Designing a nanobody against Multimerin-2

The target is Multimerin-2 from Mizuhopecten yessoensis, possibly a single domain of it: MNNGHDYHPSTGEFTCDVAGMYLFTLSANVSPGHEMLFCMKYNGHHWRYMAASGSGSHHQTASVSALYRMKHGDIMTVELTRNTDNTMATTTFEGVLLY

The starting binder is a 122-residue nanobody: EVQLQASGGGLVQAGGSLRLSCAASGSIFGIVQRAWYRQSPGKERELVAKSLMGFIDYADSVKGRFTISNDAAKNTVDLQMNSLKPEDTAVYYCNALKEGPGVDPRPVVDVWGQGTQVTVSS

Structure prediction before any mutation:
Amino acid sequence: MNNGHDYHPSTGEFTCDVAGMYLFTLSANVSPGHEMLFCMKYNGHHWRYMAASGSGSHHQTASVSALYRMKHGDIMTVELTRNTDNTMATTTFEGVLLY
Amino acid sequence: EVQLQASGGGLVQAGGSLRLSCAASGSIFGIVQRAWYRQSPGKERELVAKSLMGFIDYADSVKGRFTISNDAAKNTVDLQMNSLKPEDTAVYYCNALKEGPGVDPRPVVDVWGQGTQVTVSS
């Protein structure tokens, strides 16, 4: 049931302290033969999707960056929306206040 | 704003085939999912097939008989329906999910087309 739990499923959570414009970046390096679909969710609502597929004999790196105006207490999370069994990926999720 | 227009429905005998087409127009950038749903009288609308960022899923009842495909040149998403059964009789709706604009974006929203009737006779 919990496919891909060796990845960092639902590990990316950002809670906004200082209101402002943030740049969020999500990236993943996906092993050959694996497909993954991620979504950044703003306060539980789907916002931005990122798909990555490590087809053939090579890893694939995918990344998405987007801006969001965050208020105090807002939460940005990362959901692993789709994967294949026994998948492996290295992910990073960052939010940076711009102004 | 995105508009979706479904076409290709009709009356067909069991065992026959139909091809539905869903054309998208307007502000089509940001569409992340194209899907077909169907609704029989007295039942909830159900997913038939979807393509979310290229990840394709089918309802169990149509696997092996229906194929969703994308025609980028025509801006359509088609549903090829083979080996049709009377149980496939329904109004078929196409759907898209669209990401909002960049700065201060709204969450992903559903867009729906008008339905097209498919009737499969015994």

The site lies on the target's strands. Binder Val32 in CDR1 and Leu52, Met53 and Phe55 in CDR2 cover a patch around target Leu37 and Tyr49, while CDR3 runs along target His45 to Tyr49 and reaches Tyr68. Numbering is sequential along each chain, with no antibody scheme, and substitutions are always in the binder. All structures and binding effects here are computed, not measured.

If the starting binder carries Gly100Pro + Asp104Ser, does binding get stronger? No, predicted binding stays about the same. Proline keeps the backbone hydrogen bond to target Arg48, and position 104 merely trades a glancing contact with target Tyr68 for one with Trp47. The starting design remains the current lead.

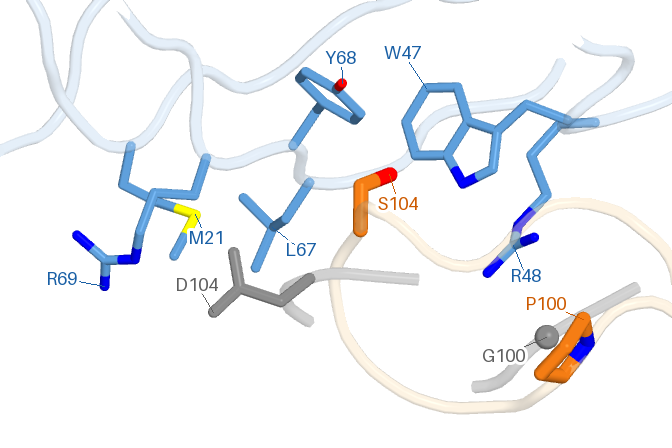
Gly100Pro + Asp104Ser near target Trp47, Arg48 and Tyr68, with old side chains gray, new ones orange and target residues blue. Throughout, dashed lines are the polar contacts of just the one model drawn; a bond that most other predictions lack is treated as absent in the text.

Does Met53Ser + Pro105Phe hurt binding? Yes, predicted binding suffers badly, and the binder cannot be placed reliably. Met53 normally rests on target Leu37, Tyr49 and Ala51, and Pro105 on target Tyr68. Serine may give up hydrophobic contact, or phenylalanine may crowd its neighbors.

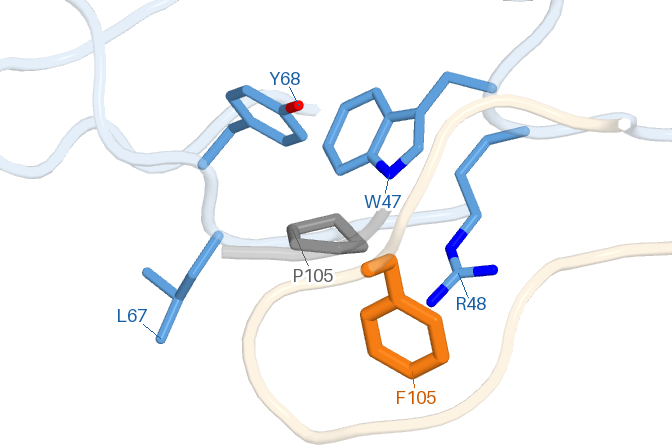
Pro105Phe beside target Trp47, Arg48, Leu67 and Tyr68.

After Leu52Val + Asp104Asn, how well does the nanobody bind? Much less well, by prediction, with no dependable bound arrangement. In the current lead, Leu52 lies against target Leu37 and Tyr49, whereas Asp104 only grazes target Tyr68. Valine's shorter reach is a plausible cause, though it is not tested alone.

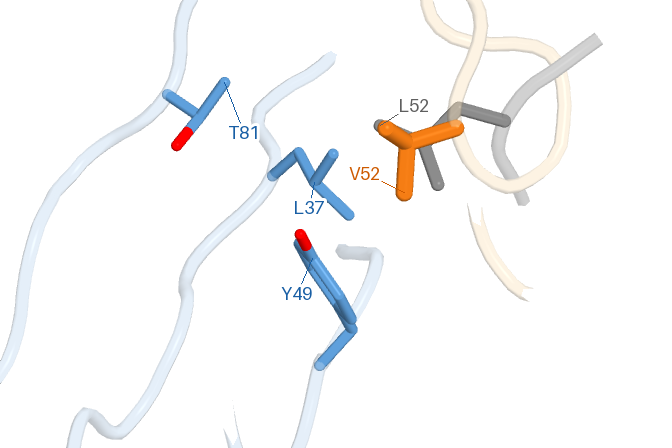
Leu52Val beside target Leu37, Tyr49 and Thr81.

Would Phe55Tyr + Ile56Val strengthen binding? No, it is predicted to weaken it sharply, leaving the new contacts uncertain. Phe55 fits against target Glu35, Met36, Leu37 and Arg82, and Ile56 just brushes that arginine. There may be no room for tyrosine's hydroxyl, although the valine could also contribute.

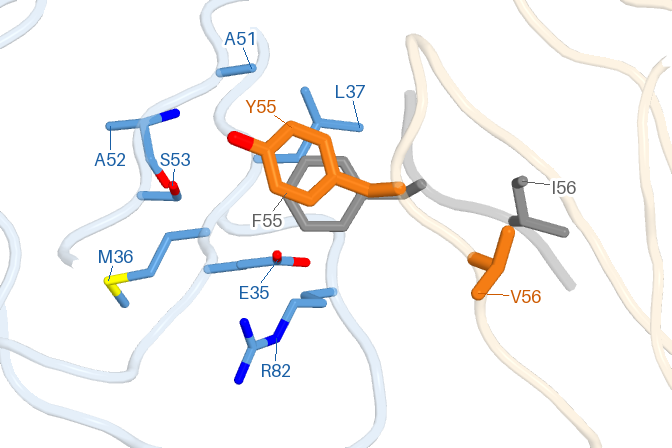
Phe55Tyr + Ile56Val near target Glu35, Met36, Leu37 and Arg82.

Is Asp104Thr + Pro107Glu harmful to binding? No, the pair is essentially neutral in the prediction. Glu107 keeps proline's contact with target His45 and adds hydrogen bonds to that histidine and, through backbone, to target Tyr42. Position 104 still skims target Tyr68. The added bonds bring no evident gain, and the pair is not kept.

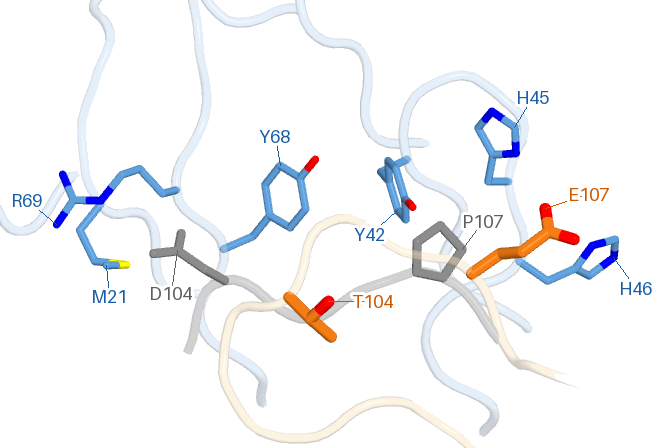
Asp104Thr + Pro107Glu near target Tyr42, His45 and Tyr68.

How does the binder fare with Met53Trp + Asp57Tyr? Its computed binding is far poorer, and no trustworthy complex emerges. Tyrosine cannot reproduce the salt bridge from Asp57 to target Arg82, and tryptophan may be too bulky for methionine's place on target Leu37, Tyr49 and Ala51.

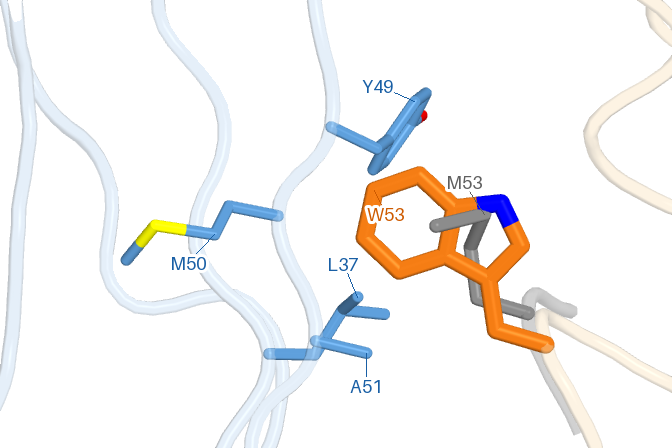
Met53Trp, laid onto the earlier design's pose, beside target Leu37, Tyr49 and Ala51.

If the binder carries Asp57Glu + Gly102Leu, does it hold more tightly? No, predicted binding hardly changes, so the current lead stands. Glu57 loses the salt bridge to target Arg82, while Leu102 extends glycine's faint contacts with target Arg48 and Leu67 to Ser65 and Ala66. The bridge seems dispensable, unless leucine compensates.

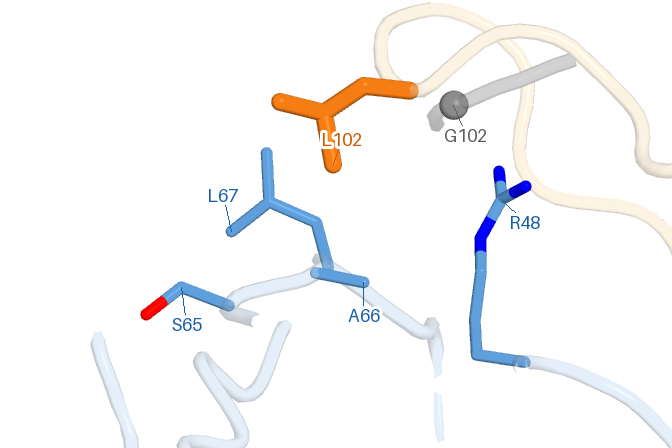
Gly102Leu beside target Arg48, Ser65, Ala66 and Leu67.

Does Pro105Lys + Val108Met cost any binding? No, it is predicted to help, and this variant becomes the current lead. Met108 gives up valine's backbone hydrogen bond to target His46, but its longer side chain covers target Tyr49 as well as His46 and Trp47. Lys105 leaves target Tyr68 and only brushes Tyr42. Binder Glu99 and Gly100 also gain contact with target Trp47, and binder Asp104 a backbone hydrogen bond to target Tyr68. Neither substitution can take sole credit.

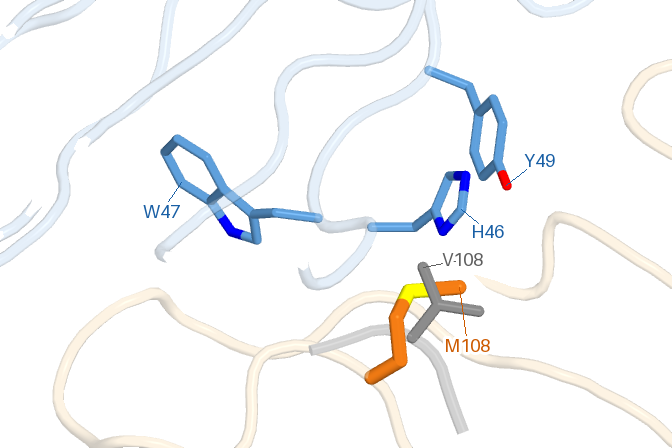
Val108Met beside target His46, Trp47 and Tyr49.

After Phe55Pro + Gly102Pro, how good is binding? It is expected to be far worse, with no clear placement of the binder. Proline removes the aromatic ring lying on target Glu35, Leu37 and Arg82. At 102, its rigidity and missing amide hydrogen may disrupt glycine's backbone hydrogen bond with target Arg69.

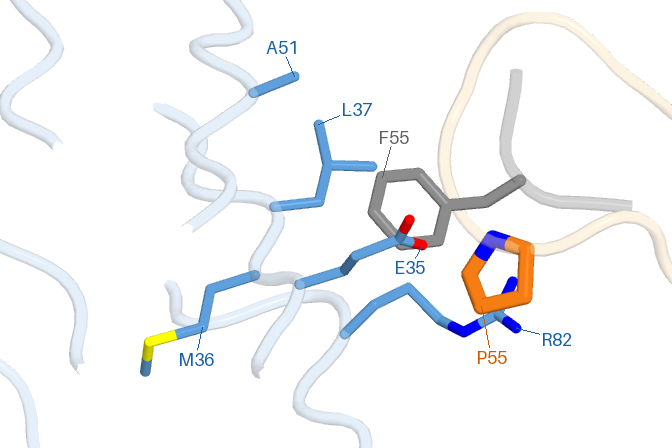
Phe55Pro, laid onto the earlier design's pose, near target Glu35, Leu37 and Arg82.

Would Val103Pro make binding stronger? No, modelled binding weakens greatly. Valine scarcely reaches target Arg69, and proline settles on target Tyr68. However, binder Glu99 and Gly100 lose target Trp47, and binder Gly102 loses its backbone bond with target Arg69, suggesting that proline bends this version of the loop unfavorably.

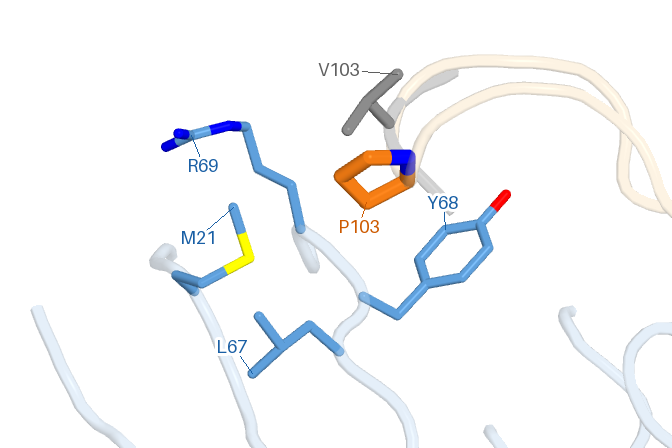
Val103Pro beside target Met21, Leu67, Tyr68 and Arg69.

Does Gly100Asn hurt binding? No, it improves predicted binding and joins the current lead. Position 100 keeps its backbone hydrogen bond to target Arg48 and drops the one to Trp47, while binder Glu99 loses its Trp47 contact and its salt bridge to that arginine. In exchange, binder Val103 nestles against target Met21 and Leu67 and takes over from Gly102 the backbone bond with target Arg69. Replacing flexible glycine apparently reshapes the loop.

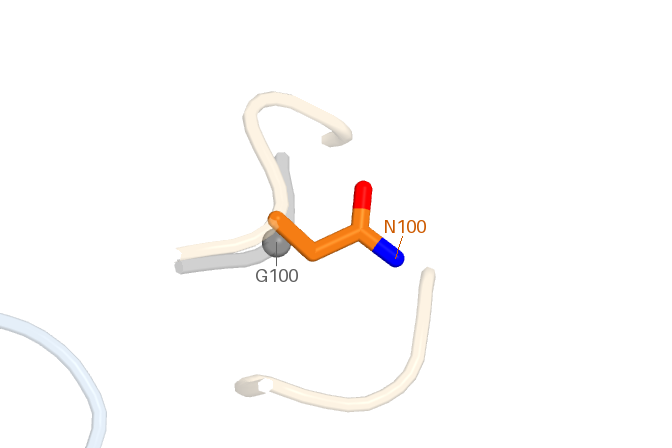
Gly100Asn, with no target residue close enough to be drawn.

With Val103His, how well does the nanobody bind? Far less well than the current lead, according to the prediction. Histidine retains the backbone bond with target Arg69 and the contact with Met21, but loses target Leu67. A polar ring probably suits this hydrophobic patch less than compact valine does.

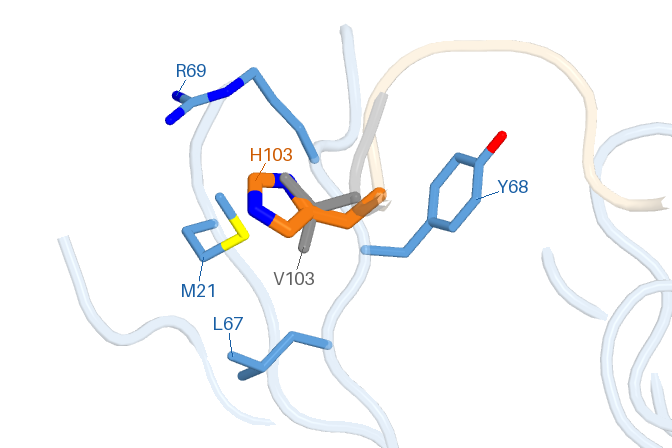
Val103His beside target Met21, Leu67, Tyr68 and Arg69.

If the binder carries Val103Pro + Val109Ile, does binding get stronger? Yes, predicted binding strengthens, and both substitutions enter the current lead. Like valine, Pro103 sits on target Met21 and Leu67 and keeps the backbone bond with Arg69. Position 109 has no consistent target contact before or after, so the contacts do not explain the gain. Proline's different showing this time may reflect a loop reshaped by Asn100, or the accompanying Ile109.

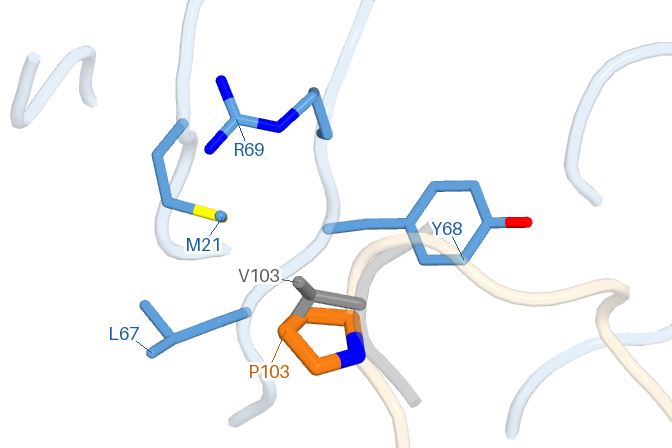
Val103Pro near target Met21, Leu67, Tyr68 and Arg69.

Is Glu99Tyr + Pro103Phe damaging? Yes, computed binding falls steeply, and the bound geometry is uncertain. Glu99 lies along target Arg48 and hydrogen-bonds to the backbone of target Tyr49, while Pro103 occupies the target's Met21 and Leu67 patch. Either aromatic replacement may be too large.

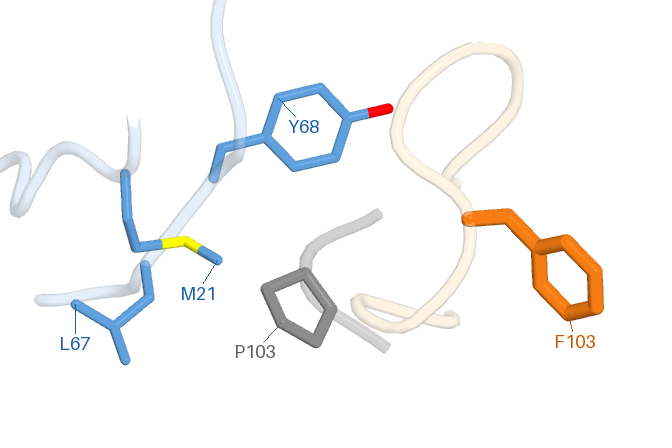
Pro103Phe, laid onto the earlier design's pose, beside target Met21, Leu67 and Tyr68.

What becomes of binding after Phe55Ser? It is predicted to be much weaker, with no convincing placement on the target. This substitution isolates position 55, and small, polar serine presumably cannot replace the ring's broad contact with target Glu35, Met36, Leu37 and Arg82.

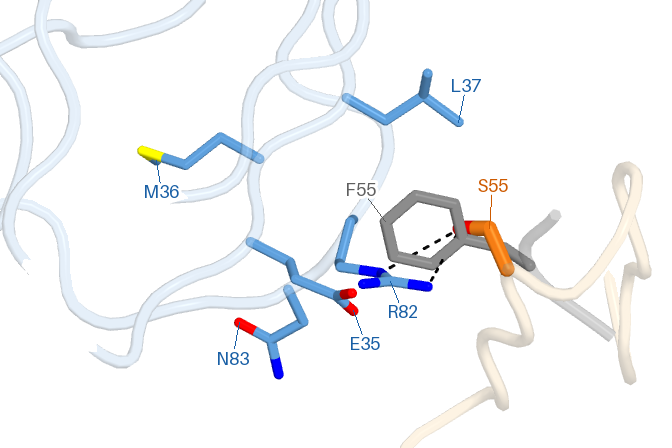
Phe55Ser beside target Glu35, Met36, Leu37 and Arg82.

Would Asp104Thr tighten binding? No, predicted binding drops heavily, and the complex is no longer well defined. Asp104 now leans on target Arg69, where a negative charge may be welcome. The same substitution is tolerated alongside Pro107Glu in the starting design, perhaps because position 104 is only peripheral there.

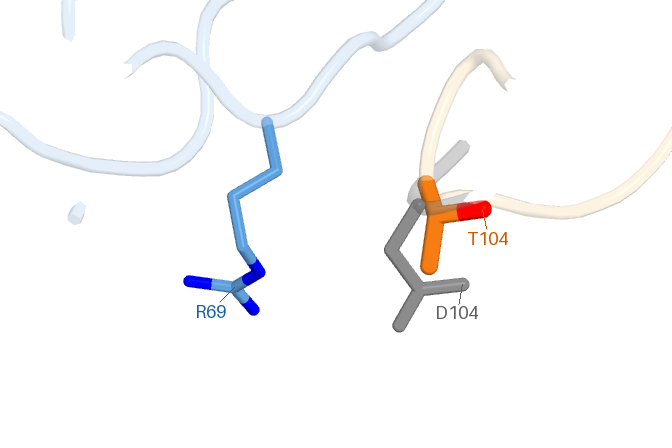
Asp104Thr, laid onto the earlier design's pose, beside target Arg69.

Does Asn100Asp harm binding? Yes, the predicted loss is large. The backbone hydrogen bond to target Arg48 survives, and binder Asp104 even gains a salt bridge with target Arg69. The contacts therefore leave unexplained why swapping a neutral amide for a similarly shaped acid costs so much.

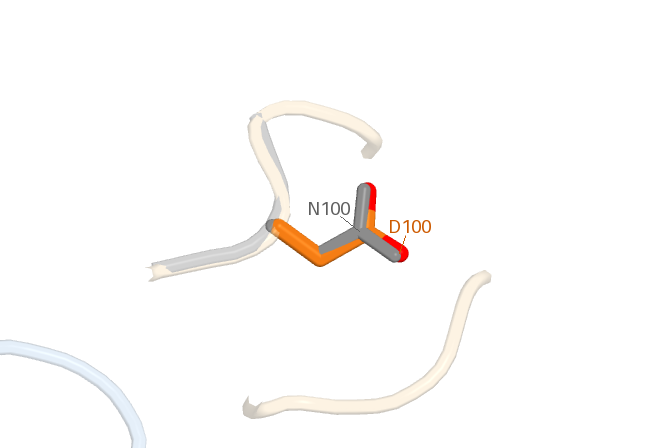
Asn100Asp, with no target residue near enough to be drawn.

After Pro103Asn, how well does the binder hold? Less well, by prediction. Asparagine preserves the contacts with target Met21 and Leu67 and the backbone bond with Arg69, so no lost contact accounts for the decline. Its polarity or greater flexibility may be responsible.

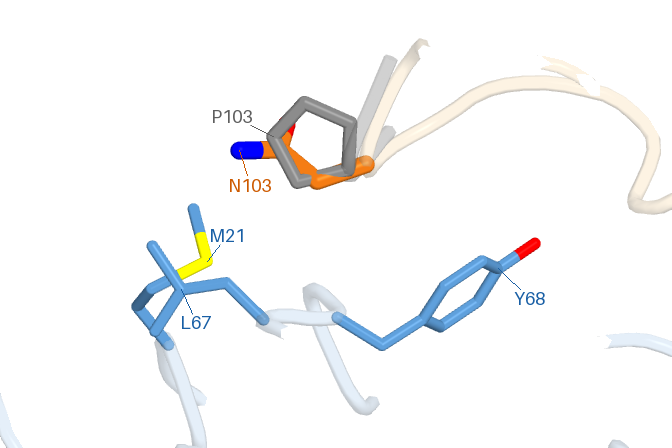
Pro103Asn beside target Met21, Leu67 and Tyr68.

If the binder carries Lys105Pro + Met108Ala, does binding improve? No, it is expected to weaken greatly. Ala108 regains a backbone bond with target His46 but no longer covers Trp47 or Tyr49. Pro105 rests on target Trp47 and Tyr68 in place of lysine's backbone bond to Tyr68. Although binder Glu99 and Pro107 gain contacts, binder Asn100 loses its bond to target Arg48 and binder Pro103 leaves target Met21 and Leu67, suggesting a broad shift of the loop.

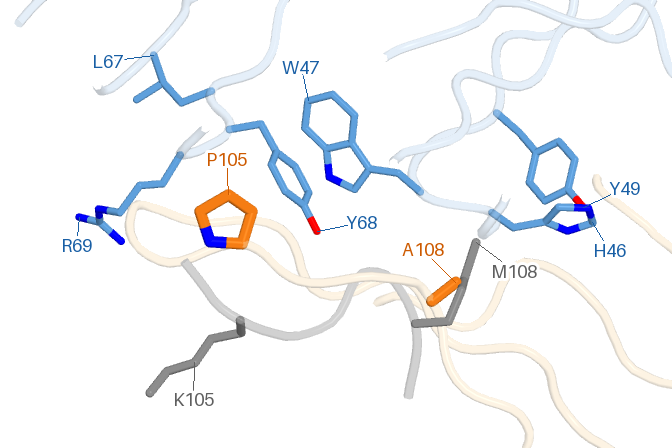
Lys105Pro + Met108Ala near target His46, Trp47, Tyr49 and Tyr68.

The best design overall carries Gly100Asn + Val103Pro + Pro105Lys + Val108Met + Val109Ile. It is predicted to bind far better than the start, with a confidently modelled interface.

Its sequence is: EVQLQASGGGLVQAGGSLRLSCAASGSIFGIVQRAWYRQSPGKERELVAKSLMGFIDYADSVKGRFTISNDAAKNTVDLQMNSLKPEDTAVYYCNALKENPGPDKRPMIDVWGQGTQVTVSS

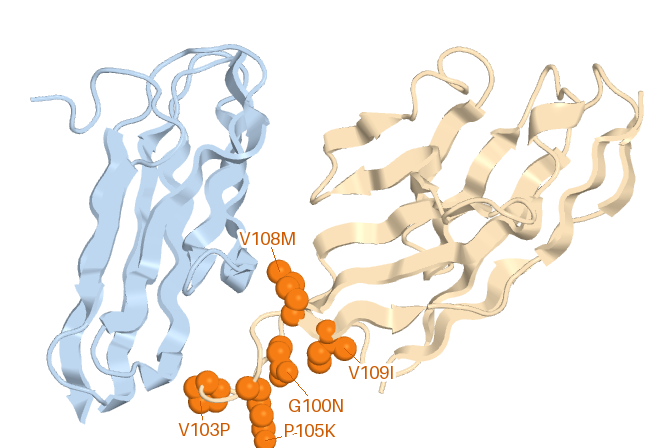
The whole final complex, with the target pale blue, the binder pale orange and side chains that differ from the start as orange spheres.

The predictions favor a binder that covers two hydrophobic areas of this target. Around target Leu37, Trp47 and Tyr49, they favor Val32, Leu52, Met53, an unmodified phenyl ring at 55 and a long, flexible methionine at 108, though position 32 is untested and the evidence for 52, 53 and 108 comes from paired substitutions. At target Met21 and Leu67, they favor a compact nonpolar residue at binder position 103 whose backbone pairs with target Arg69, with proline succeeding only alongside Asn100 and Ile109.

Among the binder's polar residues, the favored arrangement has Glu99 and neutral Asn100 at target Arg48, Asp104 against target Arg69, and Lys105 making a backbone bond to target Tyr68. The Asp57 salt bridge appears less important. The predictions argue against shrinking the hydrophobic anchors, placing bulky or polar residues at 103, putting aspartate at 100 or exchanging Asp104 for threonine in the final loop. They also suggest rechecking any CDR3 substitution once its neighbors change.